Editing a minibinder against D,D-heptose 1,7-bisphosphate phosphatase

The target was D,D-heptose 1,7-bisphosphate phosphatase: MDILSKTMKLIILDKDGTLTTPKSGKNFVQKPEDQILLPGVLDAVRWHTLQGHMLIIASNQGGVSAGYKTIAEVILEMKYCLHLLRGIQSAYFCPDFEGNQCWHVERQSSSQVEVLRFRGRMRKPGDGMIQQALLDHPCVSEILFIGDRPEDEQAAQAAGVDFQDAESWRQPRE

The starting binder had 65 residues: QSEESDEKLLLLMKILMQEGGGDPKKTHRLFAKIKEENKDDPDFYYSSSQIDSAMSKAYKAYKAQ

Predicted complex (target, then binder):
Amino acid sequence: MDILSKTMKLIILDKDGTLTTPKSGKNFVQKPEDQILLPGVLDAVRWHTLQGHMLIIASNQGGVSAGYKTIAEVILEMKYCLHLLRGIQSAYFCPDFEGNQCWHVERQSSSQVEVLRFRGRMRKPGDGMIQQALLDHPCVSEILFIGDRPEDEQAAQAAGVDFQDAESWRQPRE
Amino acid sequence: QSEESDEKLLLLMKILMQEGGGDPKKTHRLFAKIKEENKDDPDFYYSSSQIDSAMSKAYKAYKAQ
């Protein structure tokens, strides 16, 4: 048996409106625990994890630019989402409207990404977070972007990767 | 939301961005005031993704003029 013959996809997911919605019913997540999974998310993440796929988040977080979140608050929000969804390995987010910054968040760490090559492109519909994820995961055979907004599809198109609508992706397998 | 909902929010956000002098923090505070004034209107609701998108687009439009 050749274990290298297994196909590993990289599945890149938007967060707000794709994986989670605010439990409070407010417009945006008020604190990390104000995240609840959308219907079908847990089962979809589990299924793709069992298939051997790598799952990560790529999220626009312009609330930092708008002044209602700090970088530290977004990091905690991302870590809470990773706690809810153990099959997801890490999260990238862009805090600025210009697309010049990116953070990479893992359960036990976080760091700012060196974005020189992708300066101006980190915020979707720019493809910078997708490109950074590809650099960080060079051995995947296929890439799929999941999102619920036009910016998500446009980012996928710019990167030349496949796109699937979040509602469709969350549906049970037949 | 709908494409119509996104378009209405973008128009509002462009107006607020002009009023805020292109400053996203001032614009967000102006938007928060509008939200409070409309807190009892069930049709005045926008998700975080809609607000984030509209703010970004309004900001870029302001910078481009």

The site consisted mostly of loops. The target offered nonpolar surface at Phe28, Ala66, Tyr68 and Phe97, hydrogen-bonding groups around Asn27, and charges at Glu98, Arg123, Arg149 and Glu151. All structures and outcomes came from comparing computer predictions, and none was measured. Each design carried one edit to the parent, the best binder so far, initially the starting sequence.

The first design, Ser48Pro, replaced a serine in binder helix 3 that lay against target Phe28 and shared a backbone hydrogen bond with Asn27. Were it adopted, the prediction ran, the target would be held more weakly. No reliable pose emerged. Proline lacks an amide hydrogen and restricts the backbone, either of which could have upset this pairing.

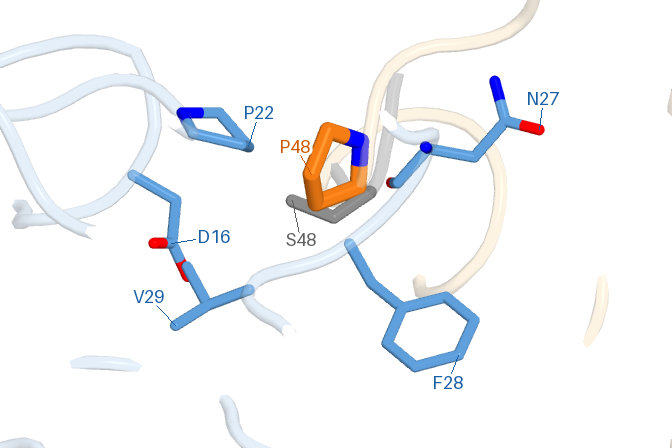
Ser48Pro, with the old side chain gray, the new one orange, and target residues including Asn27 and Phe28 blue. These views use one predicted model apiece and draw its polar contacts as dashes; the text goes by what most predictions agree on, which may be fewer bonds.

Pro24Met changed a helix 2 residue that rested on target Phe97. Introduced into the parent, it produced a large loss in predicted binding. The binder could not be placed with confidence. Proline's compact ring may have both fitted Phe97 and shaped the helix.

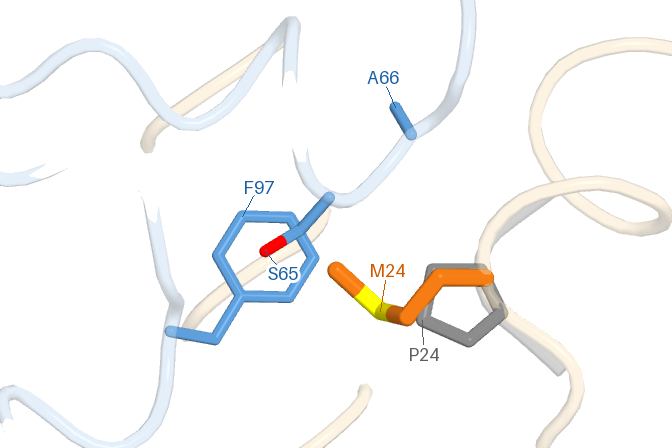
Pro24Met overlaid on the parent's pose, near target Ser65, Ala66 and Phe97.

Tyr59Lys replaced a helix 3 tyrosine that touched target Phe97 and Glu98 and hydrogen-bonded to the latter. This variant was modelled as a much weaker binder, with no dependable pose. Although lysine complements glutamate in charge, it probably could not replace the ring's broad packing surface.

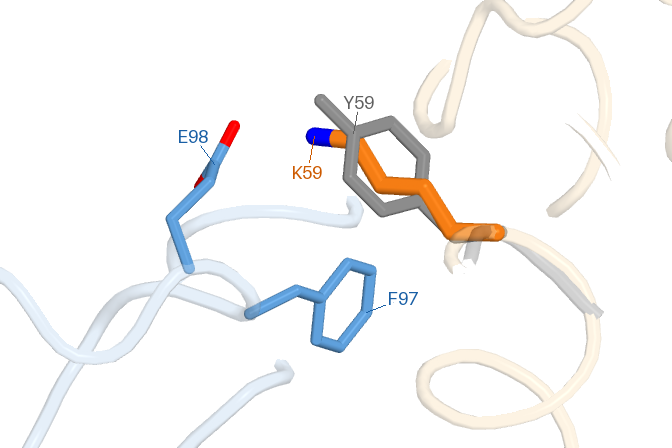
Tyr59Lys overlaid on the parent's pose, beside target Phe97 and Glu98.

Phe44Tyr added a hydroxyl to a binder loop residue with no consistent target contact. It was expected to weaken binding greatly. The pose was uncertain, and the contacts did not explain the loss; perhaps the phenylalanine supported the binder's own fold.

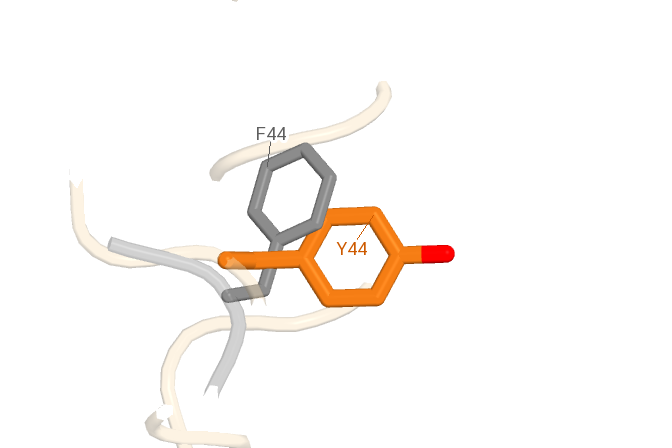
Phe44Tyr, with no target residue near enough to draw.

Met55Arg put a charge in helix 3, where methionine lay against target Phe97. Its computed effect was to weaken binding sharply. No trustworthy pose resulted, but burying arginine's charged end in a nonpolar contact would plausibly be costly.

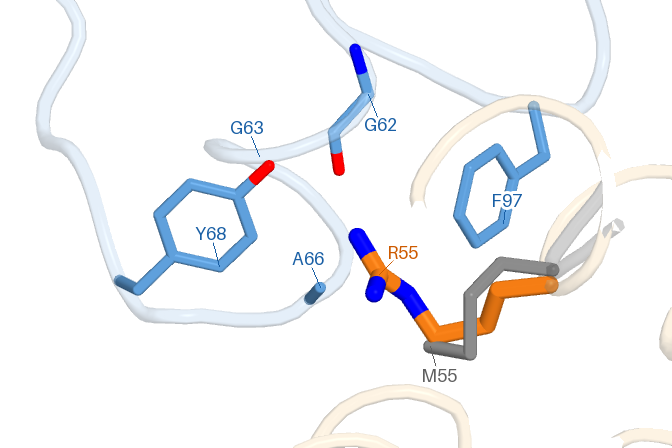
Met55Arg overlaid on the parent's pose, near target Ala66, Tyr68 and Phe97.

Ile51Asn exchanged a helix 3 isoleucine that leaned on target Asn27. With this edit, the target was predicted to be held far more weakly, and the binder's placement became unclear. A polar neighbour does not always call for a polar partner: isoleucine likely supplied shape and helix stability that asparagine lacked.

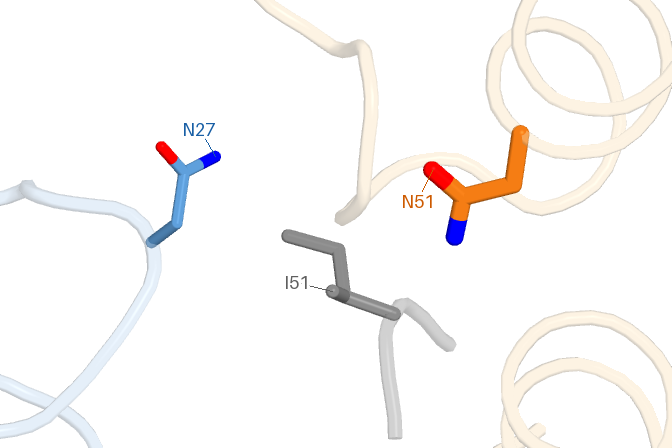
Ile51Asn overlaid on the parent's pose, beside target Asn27.

Tyr46Phe removed the hydroxyl from a loop residue whose backbone hydrogen-bonded to target Asn27. Made in the parent, it produced a loss in modelled binding and left the pose unresolved. Phenylalanine has the same backbone groups, so that contact offered no direct explanation.

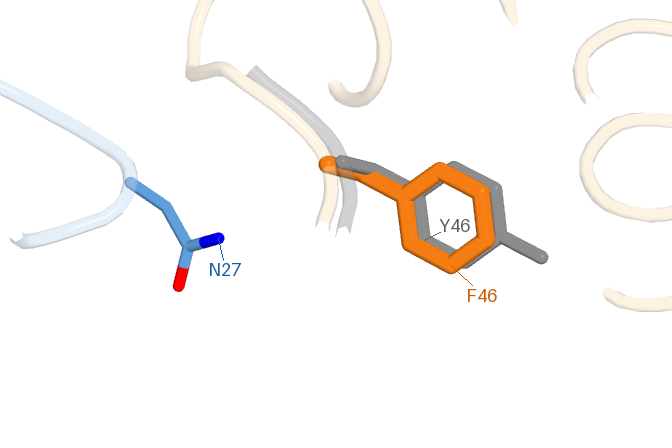
Tyr46Phe overlaid on the parent's pose, next to target Asn27.

Tyr45Leu altered the adjacent loop residue, which only grazed target Lys26 and Asn27. As a variant of the parent, it was a weaker predicted binder. With no reliable pose the cause stayed open, though the ring may have helped organize the loop.

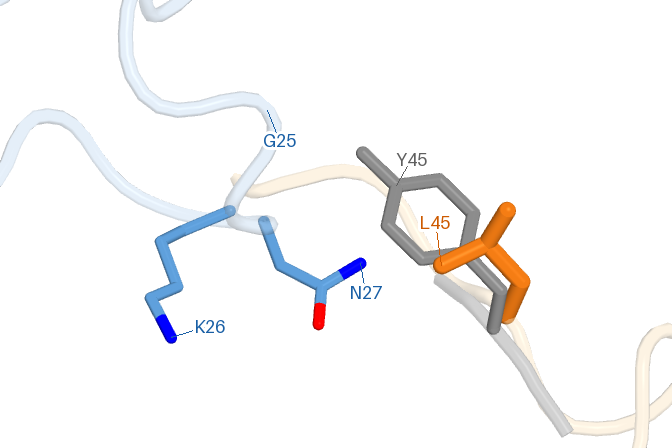
Tyr45Leu beside target Gly25, Lys26 and Asn27.

Lys25Tyr replaced a helix 2 lysine lying against target Gly67. The edit was expected to weaken binding severely. The complex had no convincing arrangement; possibly this position suited a flexible, charged side chain better than a neutral ring.

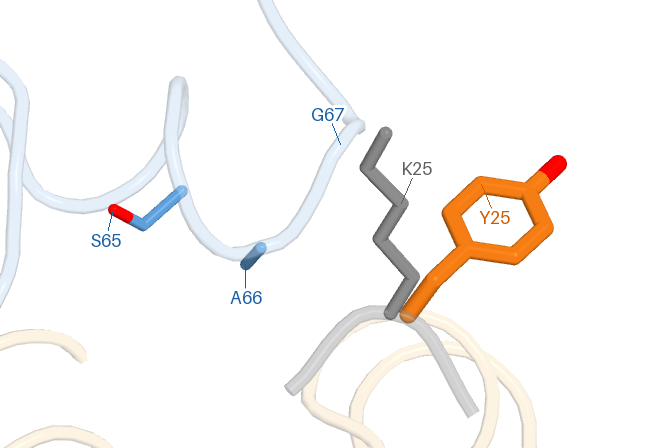
Lys25Tyr near target Ser65, Ala66 and Gly67.

His28Phe changed a helix 2 histidine that touched target Ala66 and Tyr68. What it did to predicted binding was strengthen it greatly, and this design became the parent. The new ring kept both contacts and reached the target's own Phe28, while binder Met55 gained contact with target Ala66. A larger, less polar ring probably filled this hydrophobic patch better and was easier to remove from water.

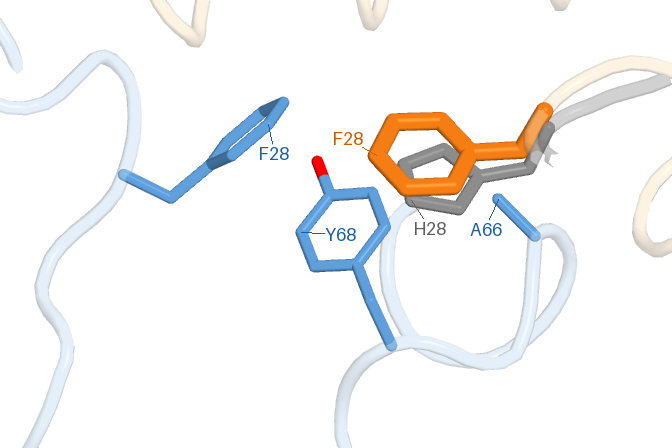
His28Phe among target Phe28, Ala66 and Tyr68.

Asp6Gly removed a helix 1 side chain that formed a salt bridge with target Arg149. If adopted, it would leave the target much more loosely held, according to the prediction. Glycine made no lasting contact, and binder Lys35 stopped packing against target Asn27. The lost charge pair was the likely cause, perhaps compounded by glycine loosening the helix.

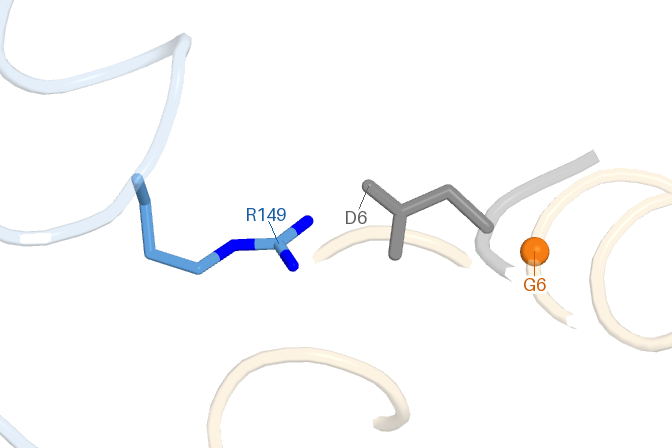
Asp6Gly opposite target Arg149.

Ser53Thr added a methyl group to a helix 3 residue hydrogen-bonded to target Glu151. Introduced into the parent, it produced about no net change in computed binding and was not kept. Threonine retained the bond and added packing on Glu151, but binder Lys57 lost its salt bridge to that glutamate, and binder Ser49 its hydrogen bond to the backbone of target Asp16. Gains and losses may have cancelled.

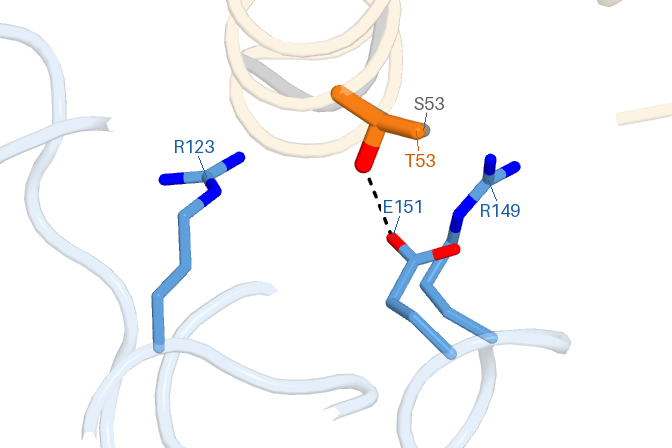
Ser53Thr with target Arg123, Arg149 and Glu151.

Lys25Met replaced the lysine that now touched both target Ala66 and Gly67. This variant was predicted to be a far weaker binder. Methionine kept both contacts, so packing did not account for the result. As with tyrosine, the missing charged tip may have mattered, through solvation or longer-range attraction.

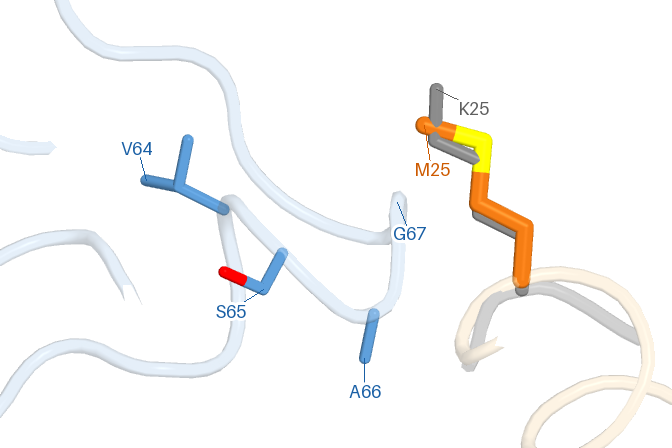
Lys25Met alongside target Val64, Ser65, Ala66 and Gly67.

Ser47Lys lengthened a loop residue that just brushed target Asn27. It was expected to weaken binding markedly. Lysine made the same faint contact, while binder Ser49 lost its bond to the target Asp16 backbone. Ser53Thr had lost that bond without net cost, so it was at best a partial explanation.

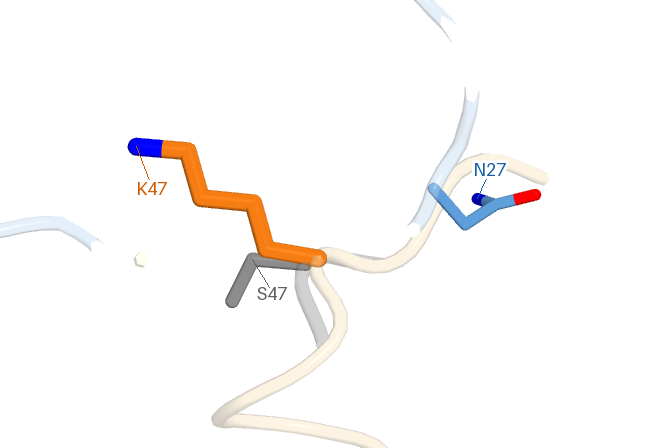
Ser47Lys near target Asn27.

Ser56Val changed a helix 3 serine that sat against target Phe97 and Arg123 and hydrogen-bonded to the arginine. Its modelled effect was to weaken binding. Valine touched both residues but could not form the bond. Binder Lys35, Ser49 and Lys57 also lost interactions with target Asn27, Asp16 and Glu151, respectively, suggesting that the branched side chain shifted the binder's seating.

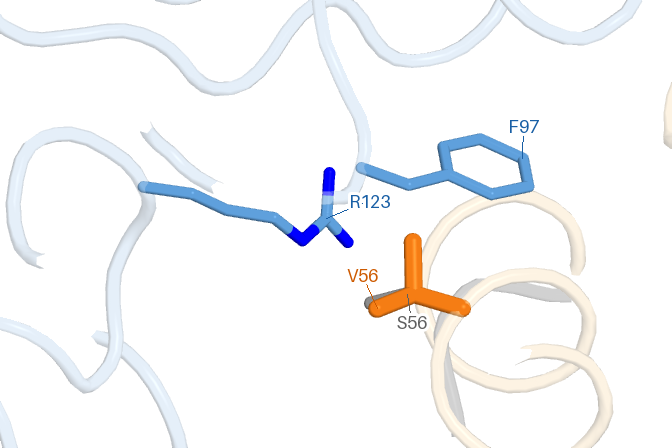
Ser56Val against target Phe97 and Arg123.

Lys25Leu put a branched side chain in place of the lysine beside target Ala66 and Gly67. Were it adopted, the predicted hold on the target would be weaker. Leucine touched target Tyr68, and its backbone bonded to that of Ala66. Binder Pro24 gained contact with Ala66, but binder Phe28 and Met55 lost theirs. Despite this reshuffling, the loss of lysine's charge remained a plausible cause common to tyrosine, methionine and leucine.

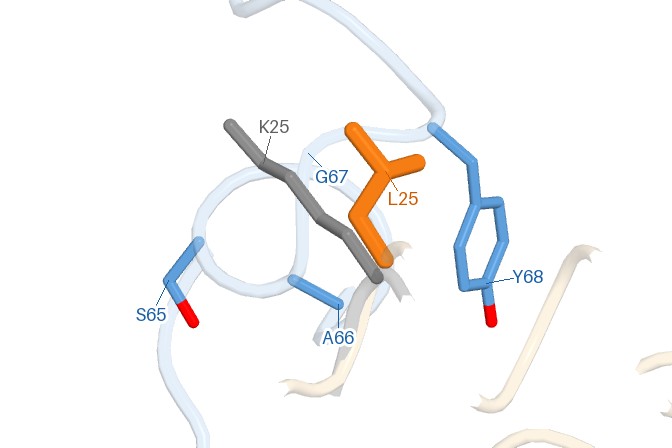
Lys25Leu with target Ser65, Ala66, Gly67 and Tyr68.

Lys60Met replaced a helix 3 lysine that hydrogen-bonded to the backbone of target Phe97 and lay near the positive Arg123. Introduced into the parent, it produced a gain in predicted binding and was kept. Methionine rested against target Glu98, while the hydrogen bond and the salt bridge from binder Lys57 to target Glu151 disappeared. Relief of charge repulsion, together with the new packing, probably outweighed those losses.

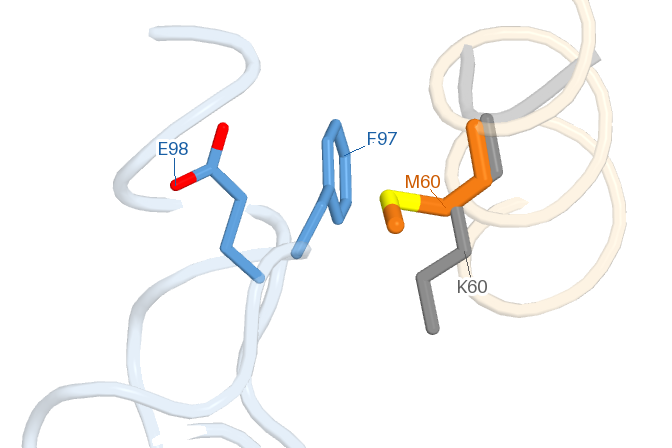
Lys60Met beside target Phe97 and Glu98.

The best design was His28Phe/Lys60Met, which had a confidently modelled interface and was predicted to bind far better than the start: QSEESDEKLLLLMKILMQEGGGDPKKTFRLFAKIKEENKDDPDFYYSSSQIDSAMSKAYMAYKAQ

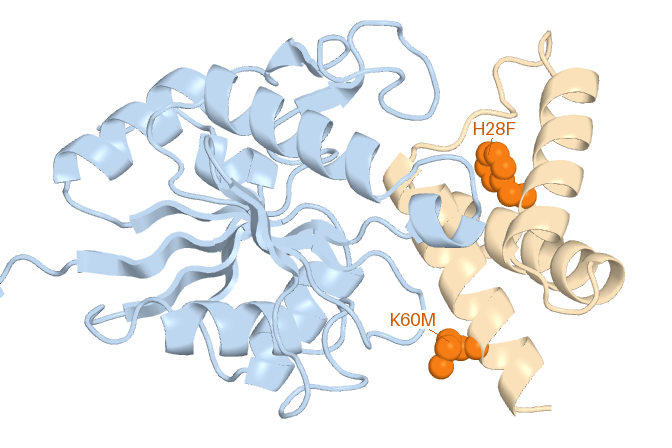
The final complex, with the target pale blue, the binder pale orange, and the His28Phe/Lys60Met side chains as orange spheres.

The predictions favored a binder that covered the target's nonpolar surface with well-fitted side chains: phenylalanine at binder position 28 against target Ala66 and Tyr68, and Pro24, Met55 and Tyr59 around target Phe97. At binder position 60, near target Arg123, neutral methionine was preferred to lysine. Other positions favored polarity, with Asp6 pairing with target Arg149, the small hydroxyl of Ser56 bonding to target Arg123, and lysine staying at 25. Binder Asp52 also formed a salt bridge with Arg123, though no edit tested it.

Around target Asn27, the predictions favored leaving binder residues 44 to 48 as they were, with their aromatic rings, small serines and backbone hydrogen bonds, and keeping the nonpolar Ile51. They argued against proline at 48, glycine at 6, positive charges at 55 or 59, and hydrophobic replacements at 25 or 56, and against assuming that a residue with little target contact was free to change.